An isoleucine at the very end of the chain was the most distinctive residue of this site on the ribonuclease P protein component from Planctomycetales, and the starting nanobody gathered several side chains around it. All structures and binding effects described here were predicted by computer, not measured.

Target sequence: MRYGIGNHQRLRKPAEFRRVYDGRVRAGDDRLLVFGLPNDSSVTRFGLSVSRKHGNSVTRSQIKRRLREGFRLTQHELPVGWDLILIPRQGVIANTAEYAKSIRKLAAKLPRKI

Starting nanobody: QVQLVESGGGSVQAGGSLRLSCAASGNTSNLRYMGWFRQGPGKEREGVASISRRRGETYYTDSVKGRFTISQDNAKNTIYLQMNSLKPEDTAMYFCAGLGYSSGSEGYGMVHRYWGRGTQVTVSS

The predicted pose of the binder on its target:
């Protein structure tokens, strides 16, 4: 399996995020909140929601990198054909491995919540 | 736009079986997923089982795996929940749910969630 991330695996447009949020399917733990919605493809995609409440630009960039890497490492273990939004909890410091664990665990809960 | 009507609820003793049905009508062409939620006394509504209308993939919550089976008849726009080996803990109002995507530009149309009125399932010990 490939571990790379292509542009087709990312949510970028506001409408893509809104669609996922409007589905109201979500799961969370003390590190991460994940929204998800099935898409029309066989490719699982992700979007990041990291705002100024999570820190300055350096901190936000670090969180984004760790989340992207967490997704990259787990992508073949996730439900097939889902759009996911990854939202880190405010005030929590987590490394890539911890985010990866949360992504794997939380994404697995989403299909039974459709 | 879409109406969901459940049937098949009732009372049964523990160990028994029931089959729930949910018929969808109206503008069902955009209906992508259908499934069942339940809400027991004093509990939050929880997902039970769902099925992808296009791909036929099924999903179950852990507490019903091996006992409940979701299926569909797309010609009738109907899903079924075969509930075997029922336990008192399965007592709940069971709601049919649907998830539809209306047409929109670039394939990112509106997401619509539909609910039926619910059908009561009561399992006595």
């Amino acid at each position: 399996m490939r571990y790379g991330i292509g542009n087709h695996q990312r949510l970028r447009k506001p409408a893509e995020f809104r669609r996922v949020y409007d589905g109201r399917v979500r799961a969370g733990d003390d590190r991460l909140l994940v929204f998800g919605l099935p898409n029309d493809s066989s490719v699982t995609r992700f979007g990041l929601s990291v705002s100024r409440k999570h820190g300055n630009s350096v901190t936000r960039s670090q969180i984004k990198r760790r989340l992207r890497e967490g997704f990259r490492l787990t992508q073949h273990e996730l439900p097939v054909g889902w759009d996911l939004i990854l939202i880190p909890r405010q005030g929590v410091i987590a490394n890539t491995a911890e985010y990866a664990k949360s992504i794997r665990k939380l994404a697995a809960k989403l299909p039974r919540k459709i | 736009q879409v109406q969901l009507v459940e049937s098949g609820g009732g009372s049964v003793q523990a160990g028994g079986s029931l089959r729930l049905s949910c018929a969808a009508s109206g503008n069902t062409s955009n209906l992508r997923y259908m499934g069942w939620f339940r809400q027991g006394p004093g509990k939050e509504r929880e997902g039970v089982a769902s099925i992808s209308r296009r791909r036929g993939e099924t999903y179950y919550t852990d507490s019903v795996k091996g006992r409940f089976t979701i299926s569909q008849d797309n010609a009738k726009n109907t899903i079924y929940l075969q509930m075997n080996s029922l336990k008192p803990e399965d007592t709940a109002m069971y709601f049919c749910a649907g998830l539809g995507y209306s047409s929109g530009s670039e394939g990112y149309g509106m997401v619509h969630r539909y609910w039926g009125r619910g059908t009561q399932v009561t399992v006595s010990s």

Numbering is sequential along each chain, with no antibody scheme. Target residues are always labelled as such, and the rest belong to the binder. At the start, Y33, F37 and S50 surrounded that isoleucine, target I114, while R32 and R54 formed salt bridges with target D40. Each step edited the parent sequence, meaning the best design so far, and was compared with it.

The first step combined S52M in CDR2 with G109R and V111P in CDR3, and predicted affinity stayed about level. R109 reached target D40 for a salt bridge, and P111 traded valine's contact with target R19 for target D22 and G23, keeping target L37. M52 only grazed the surface. Framework D62 lost its salt bridge to target R112, perhaps offsetting the gains. The parent sequence stayed.

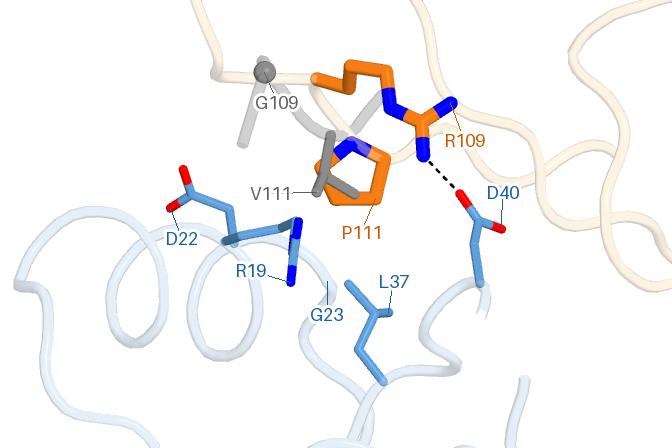
V111P and G109R near target R19, D22, G23, L37 and D40, with old side chains gray, new ones orange and target residues blue. In every panel, a dashed line is a polar contact in that particular model; the discussion ignores those that don't recur across predictions.

Next came Y33I in CDR1 with Y101L in CDR3, and the predicted effect was negative. Y33 had rested against target P38 and I114, while Y101 had covered target R19 and L37 and hydrogen-bonded to the backbone of target P38. Both replacements gave up a ring and a hydroxyl, but without a reliable pose the cost could not be assigned to either.

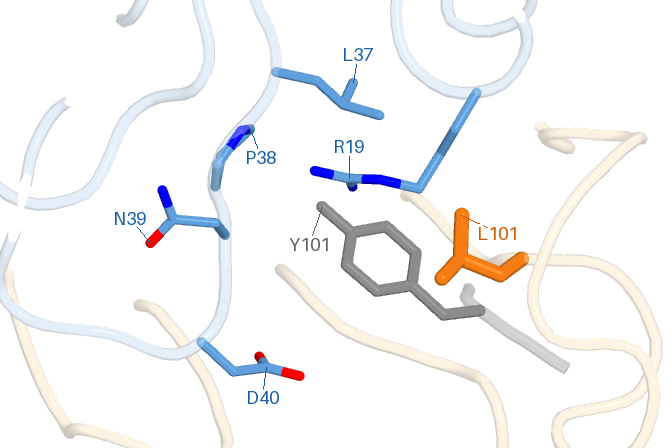
Y101L beside target R19, L37, P38, N39 and D40.

The CDR3 pair Y101F and R113F also ranked worse. Phenylalanine kept the ring at 101 but lacked the hydroxyl for hydrogen bonding. At 113 it removed a charge that had only brushed target G23, V25, K113 and I114. The docking was too uncertain to show which mattered.

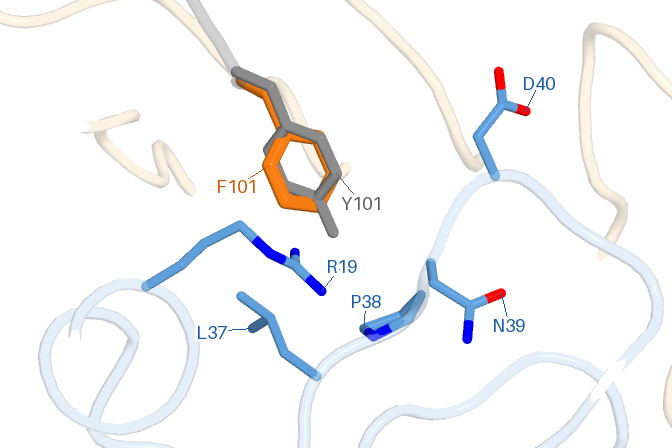
Y101F with target R19, L37, P38, N39 and D40.

With Y33I and the CDR3 edit H112E, predicted affinity rose sharply. I33 kept the tyrosine's partners, target P38 and I114, and added target W82 and P111, suggesting that a compact, branched side chain fitted this nonpolar patch well. In CDR2, R55 settled against target S42 and V80 and Y59 against target P79, although the D62 salt bridge disappeared. Position 112 made no lasting contact before or after, but its new negative charge may have suited this basic target, so the credit was shared. This became the parent sequence.

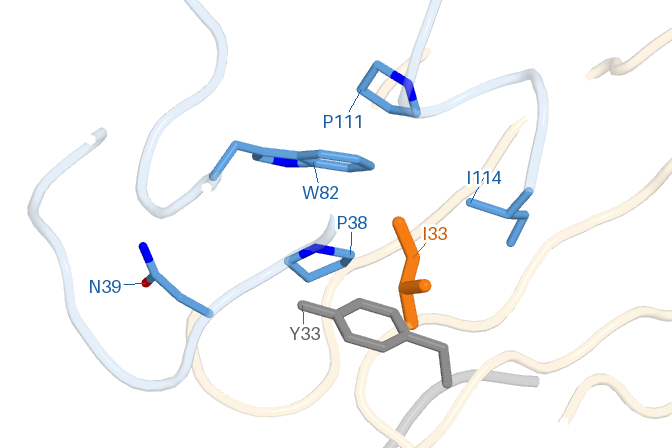
Y33I among target P38, N39, W82, P111 and I114.

Pairing Y101F with G109R was expected to hurt badly. The edits removed the hydroxyl near target P38 and put a long, charged side chain where a flexible glycine had made no stable contact. No dependable pose emerged to explain the drop, and both were discarded.

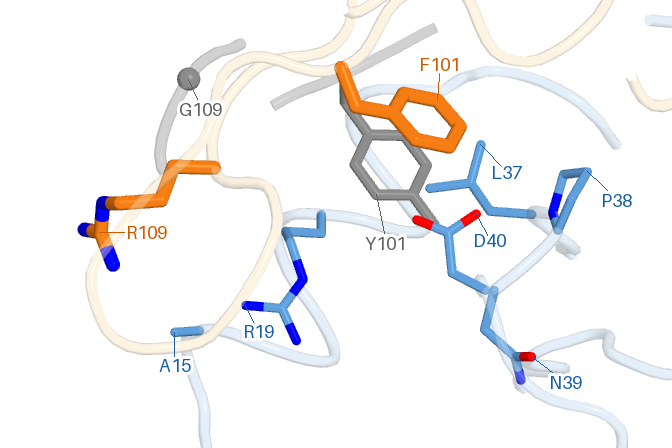
Y101F and G109R near target A15, R19, L37, P38, N39 and D40.

The following step made R54Y and R55M in CDR2 plus R113Y in CDR3, and predicted affinity fell steeply. R54 had paired with target D40, R55 had lain along target S42 and V80, and R113 had touched target I114 while hydrogen-bonding to the backbone of target G23. Losing the salt bridge was one plausible cost, though the variant could not be placed with confidence.

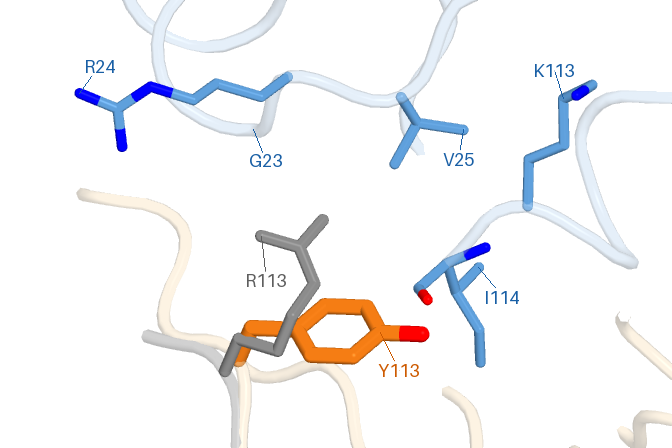
R113Y laid onto the earlier design's pose, with target G23, R24, V25, K113 and I114.

S52M, V111P and R113H together had a positive predicted effect. Where serine had made no steady contact, M52 now lay against target P38 and W82, a natural setting for a flexible, nonpolar side chain. P111 held target D22, G23 and L37 while letting go of target R19, and H113 preserved both of the arginine's interactions. I33 lost target P38 as L99 gained it, and Y60 and T61 engaged target R112. Methionine had hardly reached the target in the first step, so its fit probably depended on neighbors such as I33. All three edits entered the parent sequence.

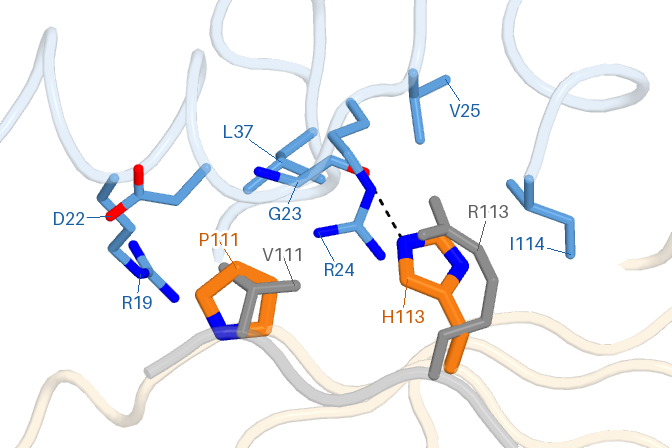
V111P and R113H beside target R19, D22, G23, R24, V25, L37 and I114.

Y59L in CDR2 with G109M in CDR3 ranked far worse. Y59 had spanned target P79 and P111, the kind of proline surface that aromatic rings cover well, and G109 had made a backbone hydrogen bond to target R19. The nanobody now docked differently, with L59 on target D22, G23 and L37 and M109 on target P111 and R112. These contacts reflected a rearranged complex more than a local fit, and the edits were dropped.

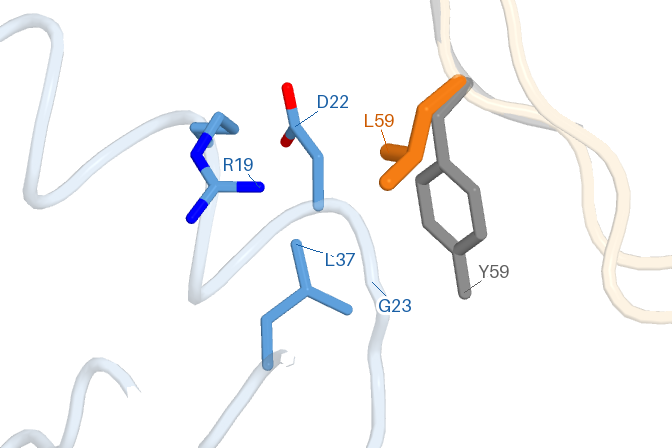
Y59L with the old binder laid onto the new pose, near target R19, D22, G23 and L37.

For Y101F with S103Y, both in CDR3, the predicted effect was neutral. F101 stayed on target L37 but lost target R19 and the hydrogen bond to target P38, so those seemed dispensable in this background. Neither residue at 103 engaged the target. The parent sequence was unchanged.

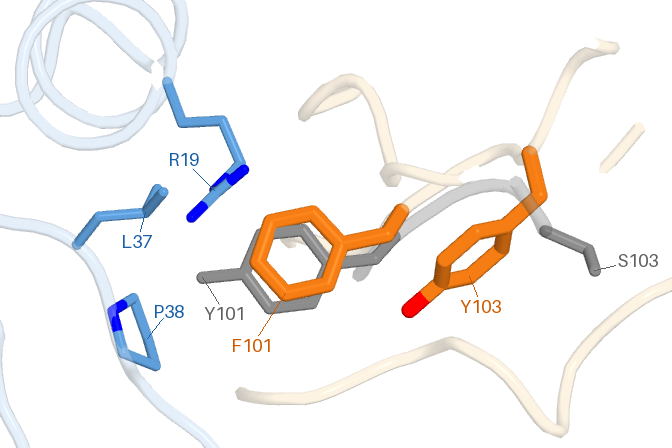
Y101F and S103Y with target R19, L37 and P38.

R54Y was then combined with the CDR3 edit L99T, and the predicted effect was strongly negative. R54 had hydrogen-bonded to the backbone of target D40, and L99 had nestled among target L37, P38 and I114. Threonine, shorter and more polar, would probably fill that space poorly, but no trustworthy pose was available to separate the two edits.

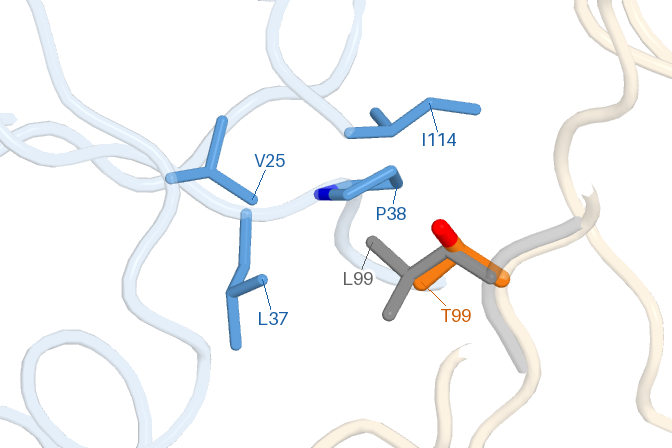
L99T laid onto the earlier design's pose, among target V25, L37, P38 and I114.

Predicted affinity after N30S in CDR1 plus S102V and G109R in CDR3 rose. R109 exchanged glycine's backbone hydrogen bond for packing against target R19 and a salt bridge to target D40, which may have compensated for bringing two arginines close together. Y108 gained contact with target R18 and a hydrogen bond to target D22, while Y101 left target R19. Positions 30 and 102 stayed off the interface. R109 offered the most visible explanation, but it was not isolated, and earlier combinations containing it had been neutral or much worse. The trio was carried into the parent sequence.

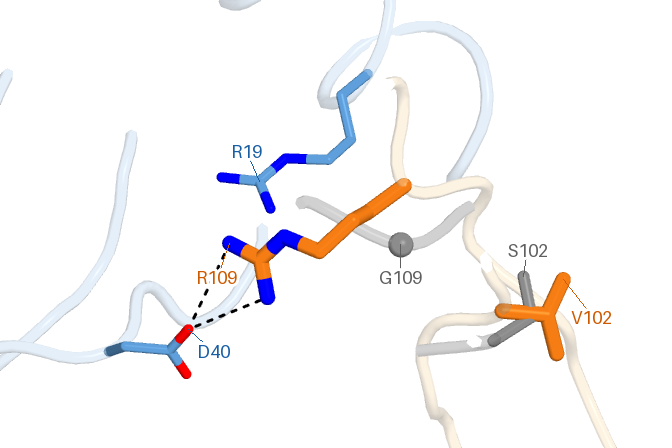
G109R and S102V with target R19 and D40.

S50T in CDR2 with Y101G was expected to hurt. T50 kept serine's hydrogen bond to the backbone of target P111 and added packing on that residue and target I114. G101, however, gave up target L37 and P38, and R109 lost its salt bridge even as R54 regained one. Stripping the side chain at 101 may have loosened CDR3, and neither edit was kept.

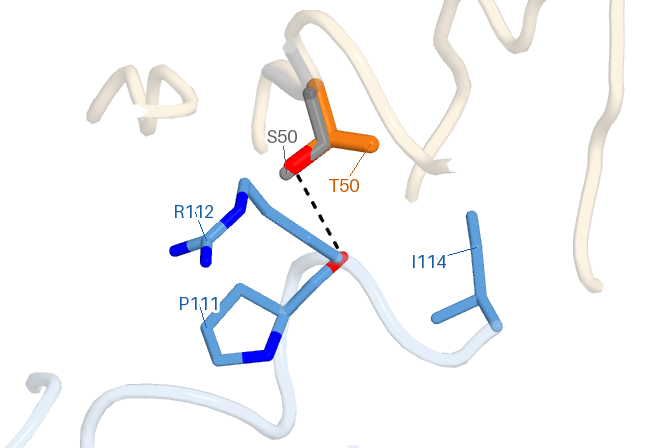
S50T beside target P111, R112 and I114.

Three CDR3 edits, Y101L, S103D and G104T, left predicted affinity essentially unchanged. L101 still touched target L37 without the hydrogen bond, although L99 slipped off that leucine. Positions 103 and 104 remained uninvolved. As with F101 in the ninth step, nonpolar bulk appeared sufficient here, despite the poorer results of both in earlier combinations. The parent sequence stood.

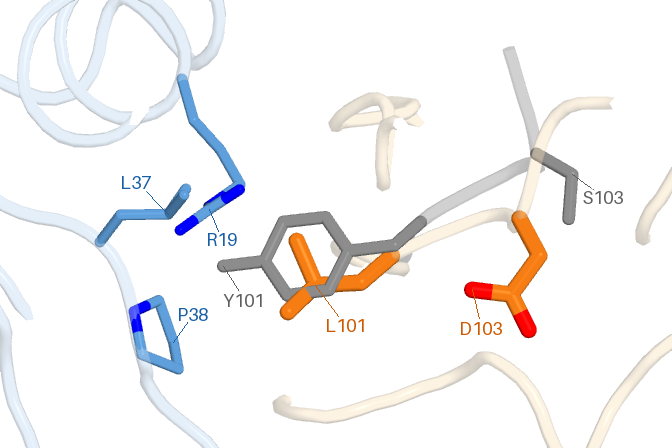
Y101L and S103D near target R19, L37 and P38.

With I33Y, M52N and V102N, one in each CDR, predicted affinity fell a long way. The restored tyrosine returned to target P38 and I114 but missed target W82 and P111. The shorter, polar N52 abandoned target P38 and W82, and position 102 still touched nothing consistently. Both side chains covering target W82 had thus left it, the likeliest reason for the loss.

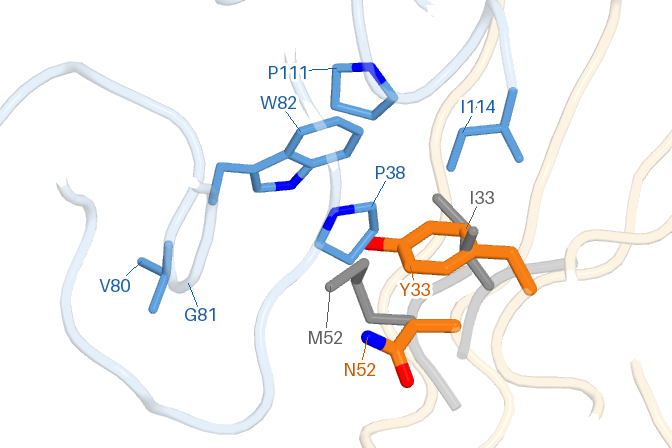
I33Y and M52N among target P38, V80, G81, W82, P111 and I114.

I33S, Y59V and Y108S, again one per CDR, ranked much worse. Each shrank a contacting side chain: I33 on target W82, P111 and I114, Y59 on target P79 and P111, and Y108 on target R18, R19 and D22. Lost packing was a reasonable inference, though the pose was too doubtful to confirm it.

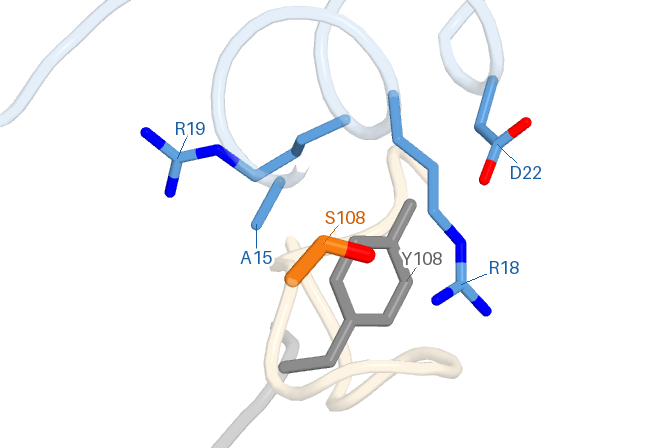
Y108S laid onto the earlier design's pose, near target A15, R18, R19 and D22.

R32K in CDR1, R55H and L99P were expected to hurt severely. R32 had packed on target P38 and paired with target D40, R55 had touched target V80, and L99 had met target L37, P38 and I114. Lysine kept the charge but not arginine's flat tip, histidine shortened the reach, and proline could have distorted the base of CDR3. With no convincing pose, the cause stayed open.

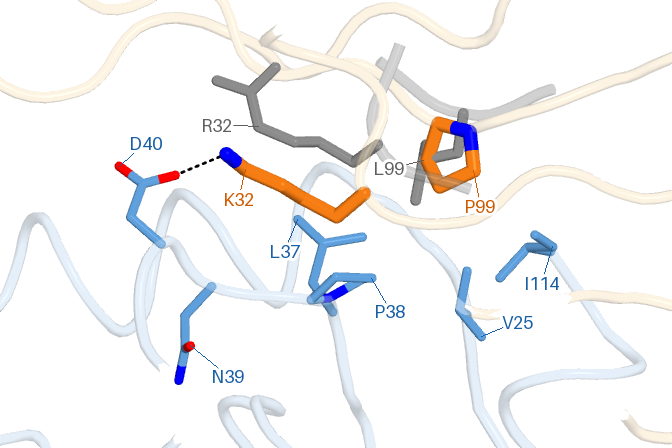
L99P and R32K with target V25, L37, P38, N39, D40 and I114.

The best design overall came from the eleventh step and carried N30S, Y33I, S52M, S102V, G109R, V111P, H112E and R113H. It ranked far better than the start, with a confidently predicted interface.

Final nanobody: QVQLVESGGGSVQAGGSLRLSCAASGNTSSLRIMGWFRQGPGKEREGVASIMRRRGETYYTDSVKGRFTISQDNAKNTIYLQMNSLKPEDTAMYFCAGLGYVSGSEGYRMPEHYWGRGTQVTVSS

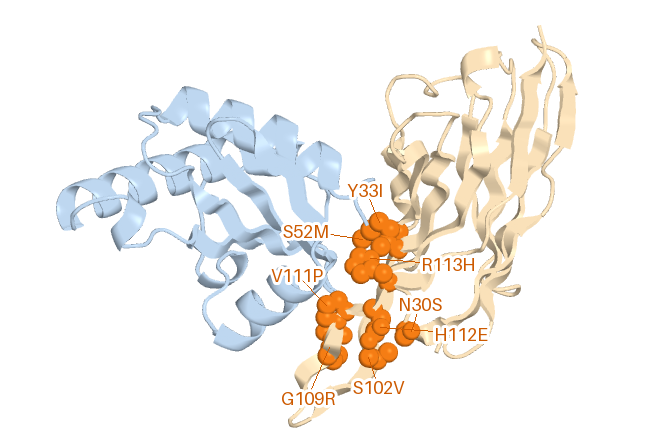
The final complex, with the target pale blue, the binder pale orange and side chains that differ from the start as orange spheres.

Since edits always came in groups, the preferences at single positions remained inferences. The predictions favored nonpolar coverage of target L37, P38, W82, P111 and I114, supplied by branched I33, flexible M52 and L99, with aromatic F37 and Y59 alongside. Around that core they favored arginines at 32, 54 and 109 facing target D40, Y108 against the helix bearing target R18, R19 and D22, and compact P111 and hydrogen-bonding H113 near target G23. Position 101 seemed to need nonpolar bulk on target L37 more than a hydroxyl, while 103 and 104 looked tolerant. The combinations to avoid, by these predictions, put small or polar residues at 33, 52 or 99, removed the ring at 59 or 108, replaced R54 or R55, or cut 101 back to glycine.